# Mutating a minibinder against an NTF2 fold immunity protein domain-containing protein

Target sequence: MNEQTLEDYLIYIVMKYGGKWNEIEDNIYKLHEQEEEELKLKFQGDDYYYVKRTDWFAKFSSFITPLFDEFCTDKNRVYGGKNRTSFGFPLKFAGIEKPVETSVILKNKNRAEVFVKTDTNFSDEYLFILLKKAGLWKIDSYKNRRYRSEKWSLMIL

Starting binder sequence: GAKTISEVLKEILKKKDIYELKNPDSIFDSVNKIFVDALEEQPTEEERQKLLKEIKKVIKKVRKAHEKFKKEENQKKMLKKLEEIFQEALQ

Co-folded model of the target and the binder:
Amino acid sequence: MNEQTLEDYLIYIVMKYGGKWNEIEDNIYKLHEQEEEELKLKFQGDDYYYVKRTDWFAKFSSFITPLFDEFCTDKNRVYGGKNRTSFGFPLKFAGIEKPVETSVILKNKNRAEVFVKTDTNFSDEYLFILLKKAGLWKIDSYKNRRYRSEKWSLMIL
Amino acid sequence: GAKTISEVLKEILKKKDIYELKNPDSIFDSVNKIFVDALEEQPTEEERQKLLKEIKKVIKKVRKAHEKFKKEENQKKMLKKLEEIFQEALQ
Repeated sequence: MNEQTLEDYLIYIVMKYGGKWNEIEDNIYKLHEQEEEELKLKFQGDDYYYVKRTDWFAKFSSFITPLFDEFCTDKNRVYGGKNRTSFGFPLKFAGIEKPVETSVILKNKNRAEVFVKTDTNFSDEYLFILLKKAGLWKIDSYKNRRYRSEKWSLMIL
Repeated sequence: GAKTISEVLKEILKKKDIYELKNPDSIFDSVNKIFVDALEEQPTEEERQKLLKEIKKVIKKVRKAHEKFKKEENQKKMLKKLEEIFQEALQ
């Protein structure tokens, strides 16, 4: 159990979580778009705006919840993860599955930072905070920056 | 109980402050869900039609904002514009 093996594992956690999130989000978004196209064919004018739609927020939340519970710290959150989250384009972790650079900073035995640089059109960069609790490493929060900005934005996990 | 248009619009305004909004389509979907849920929760068809009539007074402006800011890809401006539309309707 050396430092390099730990760092590889922390990168794996981040990329696995982000990749699975993107997969679920992309699938829900495509189904949403398919329903919208069907409704546009069935309904004309203002009726289209009143027709009941599948509760895509509830469906997205139901698929995200087990993923979030597996990979993220168990703290009280009002927003994000399994509660009050949205789907759409661009995907939340766009580019994370094909990073151009990754690095890890082990702050101490129970805290790490994982940096991921991507080559998306927005030049997305991610900084994940991971905490070790009860022997398990989990994602606690993350930051994002774009367009090669020097400033990080705290994101809702 | 029977929801009034004022209660529905206030719900939308409150939710926009606490919701992760990615794009104009997400904002529209959130607004649509609140309108549809409110219509379905009305206890009678008469009350549903009353609420629908009130929703129709604002929906044309909501649609125009959605179309404009989807084209501009600007969810923040859309949210701000919807706030103006709903505040005006509450007066």

Every structure and every effect on binding described here comes from computation, not from experiment.

## Design 1: asparagine 23 to valine, phenylalanine 28 to tryptophan, lysine 33 to glutamate, leucine 52 to lysine

These binder mutations are predicted to be damaging relative to the starting design, which remains the incumbent, the best so far. They reverse a charge in helix 3 and add one to helix 4. Neither binder can be placed reliably on the target, so contacts cannot explain the difference.

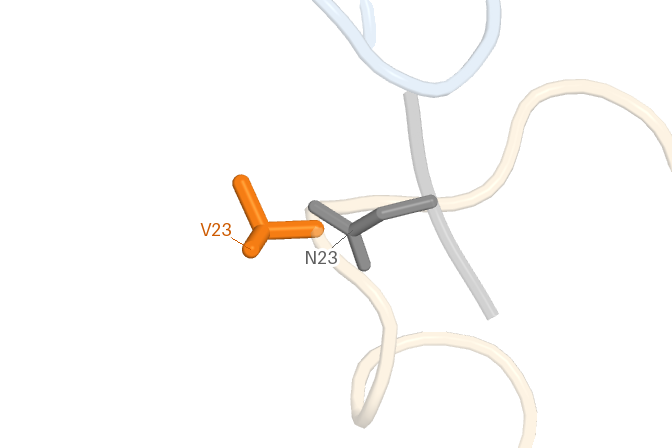
Asparagine 23 to valine, with the old binder overlaid on the new pose and no target residue near enough to draw (close-ups show old side chains gray, new ones orange and target residues blue). These views use one predicted model apiece and draw its polar contacts as dashes; the discussion ignores those that don't recur across predictions.

## Design 2: glutamate 20 to glutamine, lysine 33 to isoleucine, lysine 56 to methionine, arginine 63 to valine

This combination is computed to be unfavorable. Four charged binder side chains become neutral, three of them hydrophobic. Such groups generally help when buried against a partner, but no dependable binding arrangement emerges.

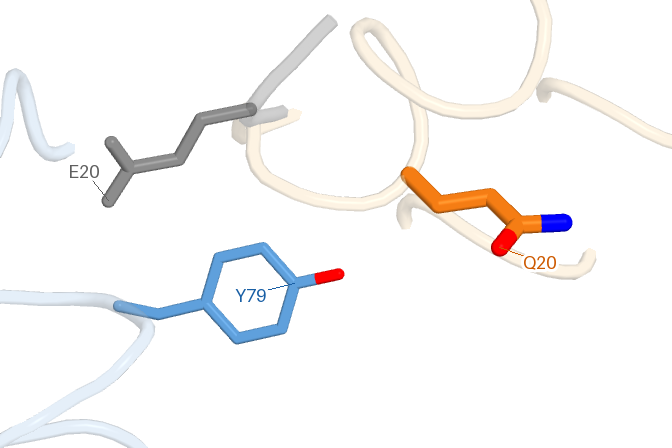
Glutamate 20 to glutamine near target Tyr79, with the old binder overlaid.

## Design 3: serine 26 to glutamate, asparagine 32 to leucine

The pair is predicted to be damaging. Binder helix 3 trades two neutral hydrogen-bonding groups for an acid and a hydrocarbon. With the docking uncertain, the cause stays open.

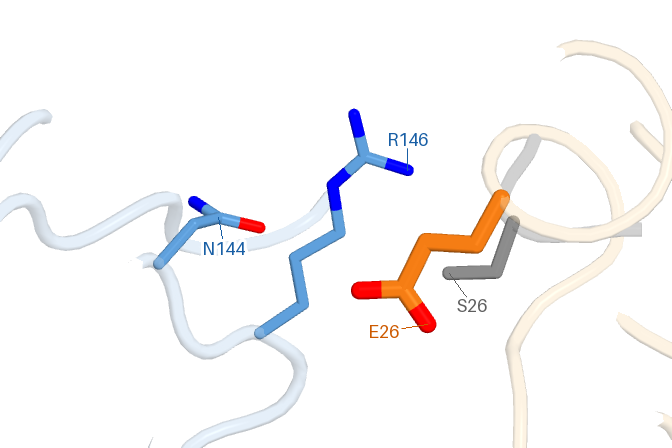
Serine 26 to glutamate near target Asn144 and Arg146, with the old binder overlaid.

## Design 4: aspartate 17 to phenylalanine, tyrosine 19 to aspartate, glutamate 20 to histidine, lysine 33 to arginine

The computed effect is unfavorable. Acidic and aromatic groups are redistributed along binder helix 2, while position 33 stays positive. There are no trustworthy contacts to interpret.

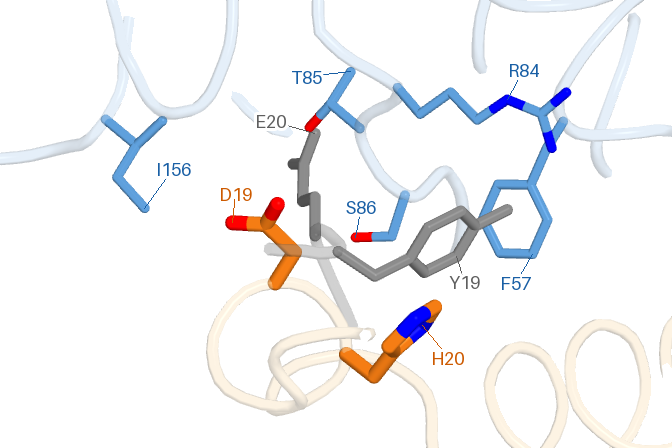
Glutamate 20 to histidine and tyrosine 19 to aspartate, overlaid near target Phe57, Arg84, Ser86 and Ile156.

## Design 5: valine 36 to methionine, leucine 52 to phenylalanine, lysine 56 to glutamate

Together, these mutations are predicted to be damaging. Two hydrophobic binder side chains grow and a charge in helix 4 flips, without settling where the binder sits.

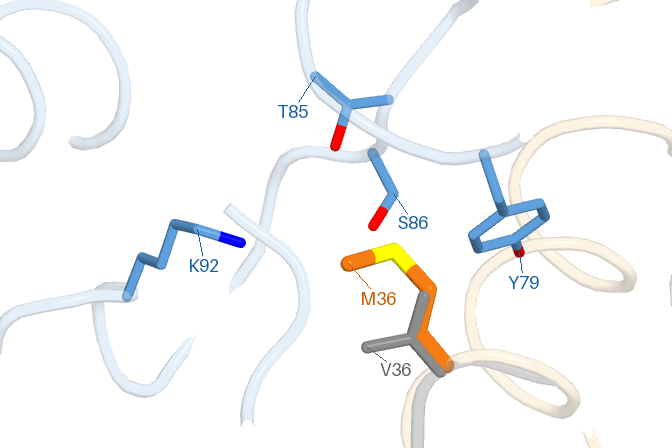
Valine 36 to methionine, overlaid near target Tyr79, Thr85, Ser86 and Lys92.

## Design 6: lysine 22 to serine, lysine 56 to isoleucine

Replacing both lysines is computed to be unfavorable. The binder loses positive charge from a loop and from helix 4, but its placement is too uncertain to identify any lost partner.

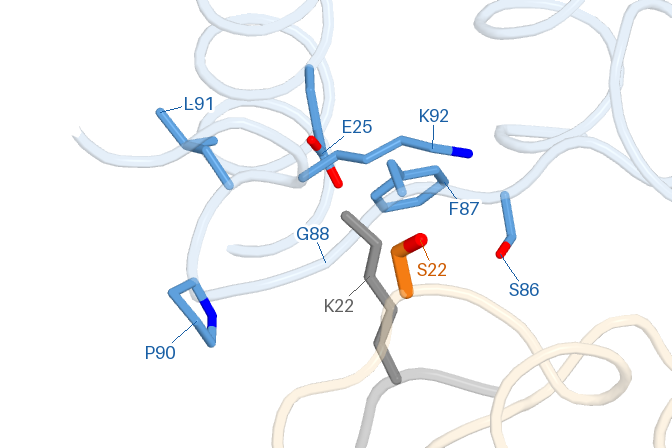
Lysine 22 to serine, with target Glu25, Ser86, Pro90 and Lys92.

## Design 7: aspartate 17 to proline, isoleucine 18 to threonine, glutamate 67 to tyrosine

The predicted effect is damaging. Proline restricts the backbone and threonine is less hydrophobic than isoleucine, so binder helix 2 may be disturbed, though no reliable complex supports that inference.

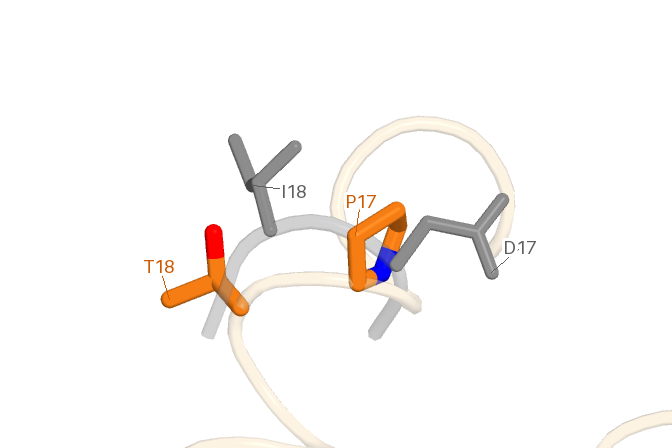
Isoleucine 18 to threonine and aspartate 17 to proline in overlay, with no target residue in range.

## Design 8: glutamate 20 to glycine, glutamate 40 to lysine, arginine 63 to lysine

This set is computed to be unfavorable. The binder becomes more positive and gains a flexible glycine in helix 2. Its orientation on the target remains unresolved, leaving the result unexplained.

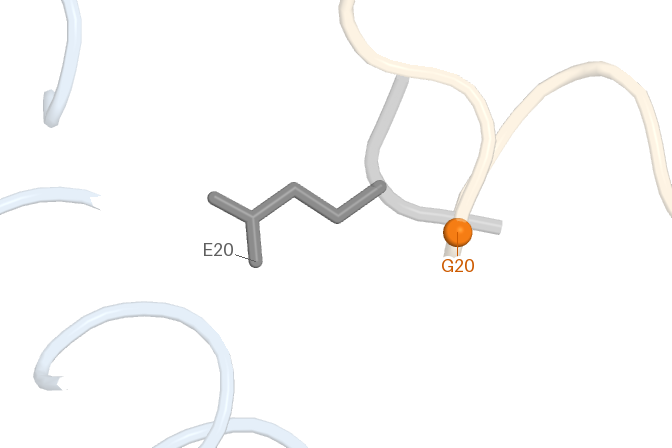
Glutamate 20 to glycine in overlay, with no target residue close enough to show.

## Design 9: isoleucine 18 to tyrosine, tyrosine 19 to leucine, lysine 56 to tyrosine

These mutations are predicted to be damaging, and the starting design is still the incumbent. An aromatic ring moves one position along binder helix 2 and another appears on helix 4, but neither can be assigned a target partner.

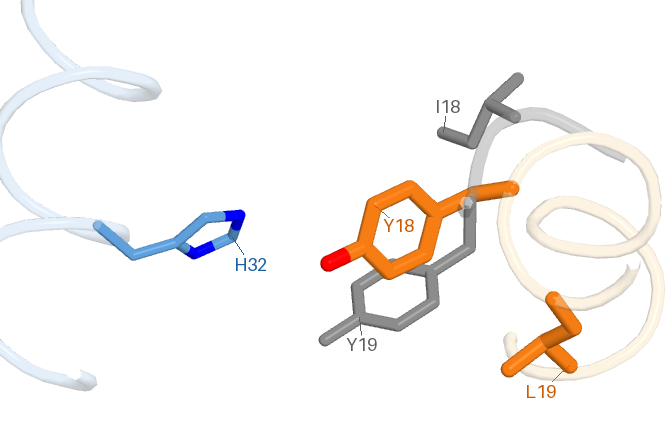
Isoleucine 18 to tyrosine and tyrosine 19 to leucine, overlaid near target His32.

## Design 10: phenylalanine 28 to tyrosine, isoleucine 59 to phenylalanine

This pair is predicted to be advantageous, and both mutations pass into a new incumbent. The binder now takes a well-defined position. On helix 4, its Phe59 rests against target Tyr49 and Tyr50, while its Tyr28, on helix 3, only grazes Tyr49.

A phenyl ring offers a broader, flatter surface than isoleucine, which plausibly suits two neighboring tyrosines. The mutations arrive together, however, so their contributions cannot be separated.

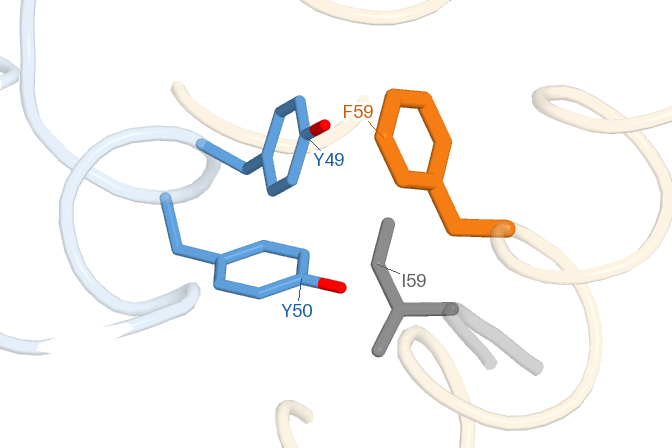
Isoleucine 59 to phenylalanine, with target Tyr49 and Tyr50.

## Design 11: aspartate 17 to asparagine, glutamate 40 to phenylalanine, leucine 52 to lysine, lysine 56 to arginine

Against design 10, this set is computed to be strongly unfavorable. In the incumbent, binder Asp17 touches target Arg84, binder Glu40 touches target Lys52, and binder Leu52 and Lys56 both lie against target Tyr50. The variant loses that defined arrangement. Removing a well-fitted leucine beside the tyrosine ring may be costly, but any of the mutations could contribute.

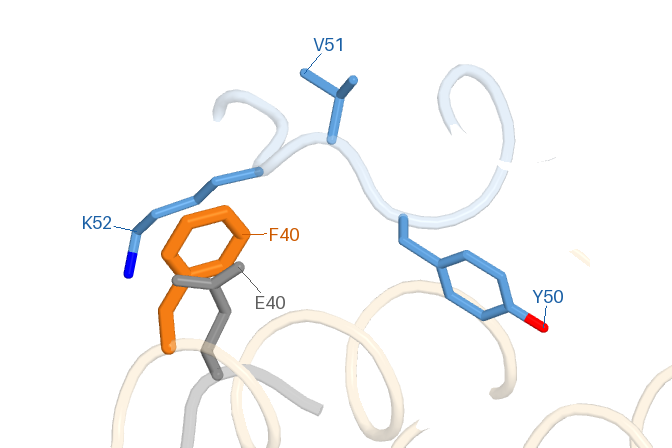
Glutamate 40 to phenylalanine, with target Tyr50, Val51 and Lys52.

## Design 12: arginine 48 to aspartate, arginine 63 to isoleucine

Losing these arginines is predicted to be severely damaging. Both sit on binder helix 4, where Arg48 brushes target Tyr50 and Arg63 forms a salt bridge with target Asp46 while leaning on Tyr49. Arginine can do both jobs because it has a long stem and a flat, charged tip. Isoleucine cannot form the bridge, which may help explain why the variant no longer docks convincingly.

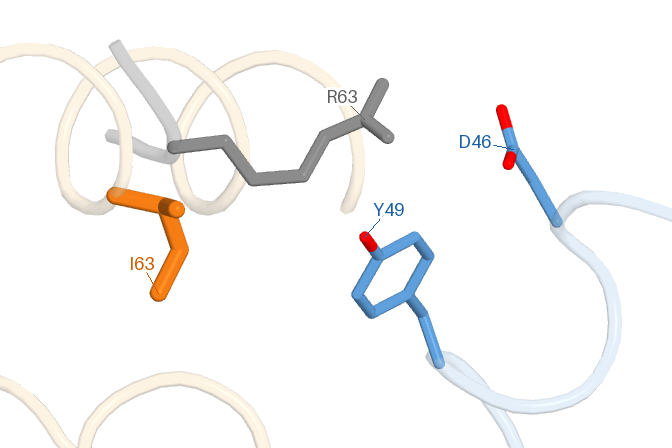
Arginine 63 to isoleucine near target Asp46 and Tyr49, with the variant overlaid on the earlier pose.

## Design 13: lysine 33 to leucine, isoleucine 55 to valine

The computed result is highly unfavorable. In the incumbent, binder Lys33 makes a salt bridge with target Asp55, and binder Ile55 presses against target Tyr50. Leucine removes the charge and valine trims a carbon from the packing surface. Either loss could matter, and the variant has no reliable placement to distinguish them.

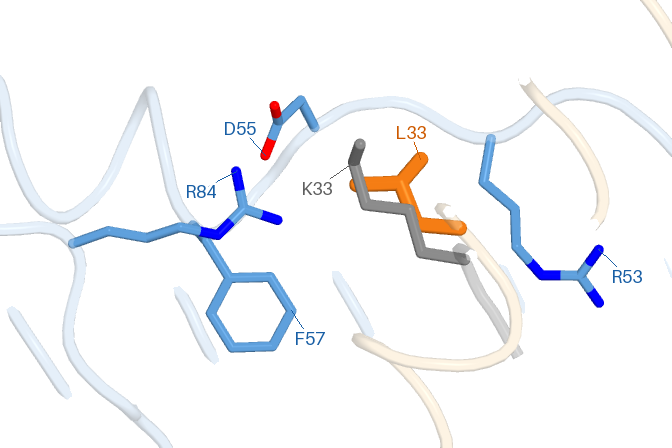
Lysine 33 to leucine, with target Arg53, Asp55, Phe57 and Arg84.

## Design 14: serine 26 to glutamate, arginine 63 to lysine, glutamine 87 to glutamate

These mutations are predicted to be very damaging, and the docking becomes uncertain. In the incumbent, binder Ser26 hydrogen-bonds to the backbone of target Phe87, a close approach that a larger, charged glutamate may not allow. Lysine at binder position 63 keeps the charge but may meet target Asp46 and Tyr49 less well than arginine. Binder Gln87 has no consistent target contact to lose.

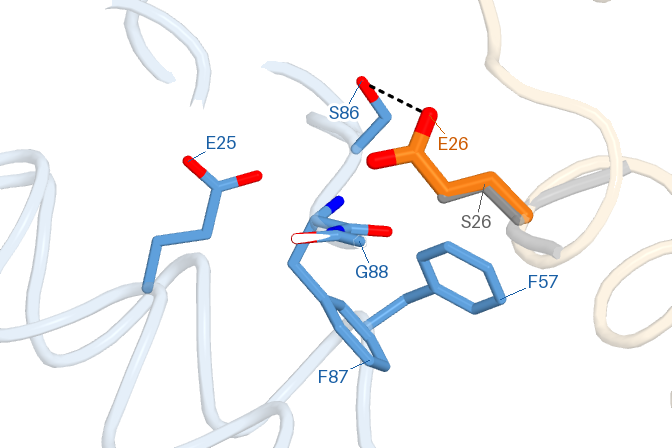
Serine 26 to glutamate, with target Glu25, Phe57, Ser86, Phe87 and Gly88.

## Design 15: lysine 22 to arginine, serine 30 to alanine, glutamate 73 to glycine

This combination is computed to be strongly favorable, and all three mutations join the incumbent. In a binder loop, Arg22 keeps lysine's salt bridge to target Glu25. It adds hydrogen bonds to the backbone of target Ser86 and Pro90, bonds to Ser86 through its own backbone, and lies against target Lys92. Arginine's multiple hydrogen-bond donors plausibly suit a loop with exposed carbonyl groups.

Binder Ala30 touches target Phe57 as serine did, and position 73 makes only glancing contact before and after. Elsewhere, binder Asp25 gains contact with target Gly88 and a hydrogen bond to the Phe89 backbone, and binder Ser26 meets target Phe57. Binder Lys33 loses its bridge to target Asp55, so that bridge appears dispensable here. No single mutation can take the credit.

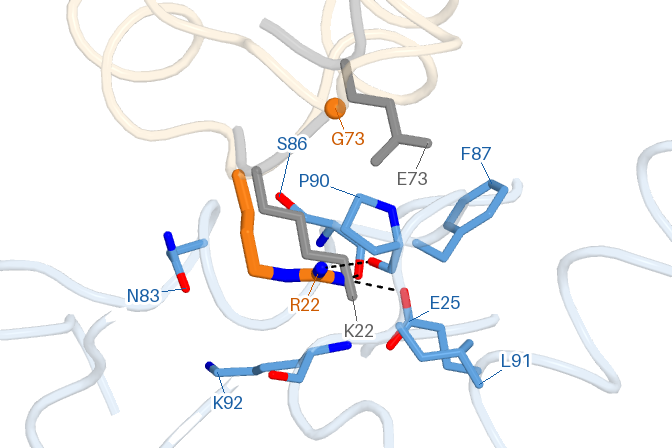
Lysine 22 to arginine and glutamate 73 to glycine, with target Glu25, Ser86, Pro90 and Lys92.

## Design 16: aspartate 29 to glutamate, leucine 52 to arginine, arginine 63 to threonine, glycine 73 to alanine

Relative to design 15, the set is predicted to be severely damaging. The incumbent's Asp29 hydrogen-bonds to target His32 and nestles against it and Phe57, where a longer acid may fit poorly. The binder also gives up its leucine against target Tyr50 and its arginine against target Asp46 and Tyr49. With so much altered and no credible docking, the cause cannot be narrowed down.

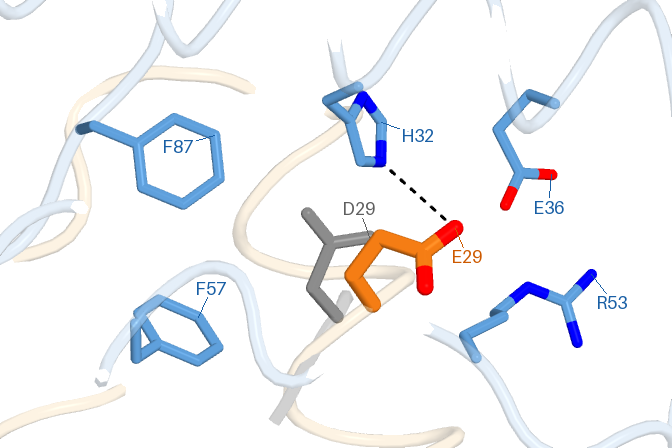
Aspartate 29 to glutamate, with target His32, Glu36, Arg53, Phe57 and Phe87.

## Design 17: arginine 22 to lysine, glycine 73 to glutamate

Restoring these two starting residues is computed to be strongly unfavorable, and the binder's position becomes ill-defined. Binder Ala30 is retained, so it cannot by itself sustain the advantage of design 15. Losing arginine's hydrogen bonds to target Ser86 and Pro90 is a reasonable explanation, although position 73 changes too.

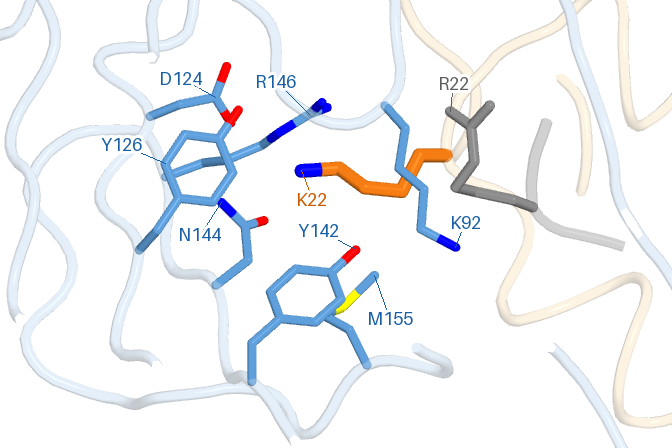
Arginine 22 to lysine, with target Lys92, Asp124, Tyr126, Tyr142 and Arg146.

## Design 18: glutamate 20 to leucine, aspartate 29 to leucine, alanine 30 to serine, glycine 73 to glutamate

These mutations are predicted to be advantageous, and the design becomes the incumbent. Binder Leu29 gives up aspartate's hydrogen bond to target His32 but fits against His32, Phe57 and now Phe87. A hydrophobic side chain probably suits this aromatic patch because burying it avoids the cost of stripping water from a charge.

Binder Glu73 now lies against target Pro90 and Phe122 and holds target Arg146 through a salt bridge and a backbone hydrogen bond. Glutamate is thus acceptable here, which hints that design 17 suffers from losing Arg22. Binder Asn23 and Arg48 gain hydrogen bonds to the backbones of target Pro90 and Tyr50, respectively, and binder Lys33 reaches target Phe57.

Some contacts are lost. Binder Leu20 lacks glutamate's contacts with target Tyr79 and Asn83, and binder Ser30 only skims target Phe57 and Ser86. The backbone of binder Arg22 releases target Ser86, while binder Asn23 and Ser26 stop packing against target Gly88 and Phe57, respectively. The net gain belongs to the mutations as a group.

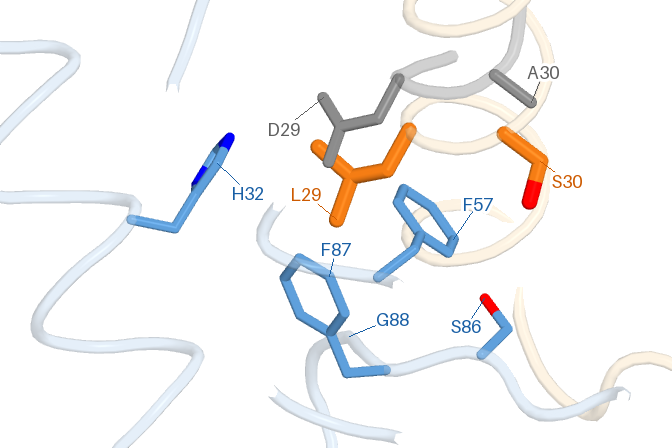
Aspartate 29 to leucine and alanine 30 to serine, with target His32, Phe57, Ser86, Phe87 and Gly88.

## The resulting binder and the target's preferences

Design 18 is the best overall, with predicted binding far more favorable than that of the start. It differs from the start by carrying Leu20, Arg22, Tyr28, Leu29 and Phe59, and its interface is modelled with confidence.

Final binder sequence: GAKTISEVLKEILKKKDIYLLRNPDSIYLSVNKIFVDALEEQPTEEERQKLLKEIKKVFKKVRKAHEKFKKEENQKKMLKKLEEIFQEALQ

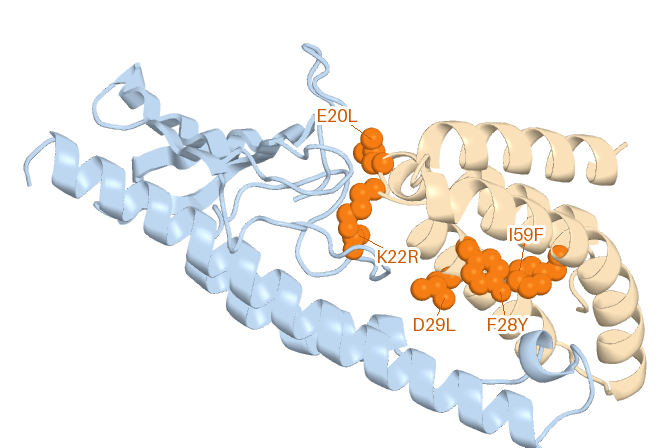
The final complex, with the target pale blue, the binder pale orange and side chains that differ from the start as orange spheres.

The predictions favor a binder that surrounds target Tyr49 and Tyr50 with nonpolar surface, using an aromatic ring at binder position 59 and aliphatic side chains at 36, 52 and 55. Beside these, long positive side chains, binder Lys56 and Arg63, touch the rings while pairing with target Asp47 and Asp46, respectively. The aromatic patch of target His32, Phe57 and Phe87 appears to suit leucine at binder position 29.

Around the target's loops, the predictions favor polar partners. These include arginine at binder position 22 for target Glu25, glutamate at 73 for target Arg146, and short hydrogen-bonding side chains at 23 and 25 for the target backbone.

They argue against charge at binder position 52, glutamate at 26, and replacing binder Lys33, Lys56 or Arg63, even with another positive residue. Every mutation is assessed alongside others, so each preference is an inference from combined outcomes and modelled contacts.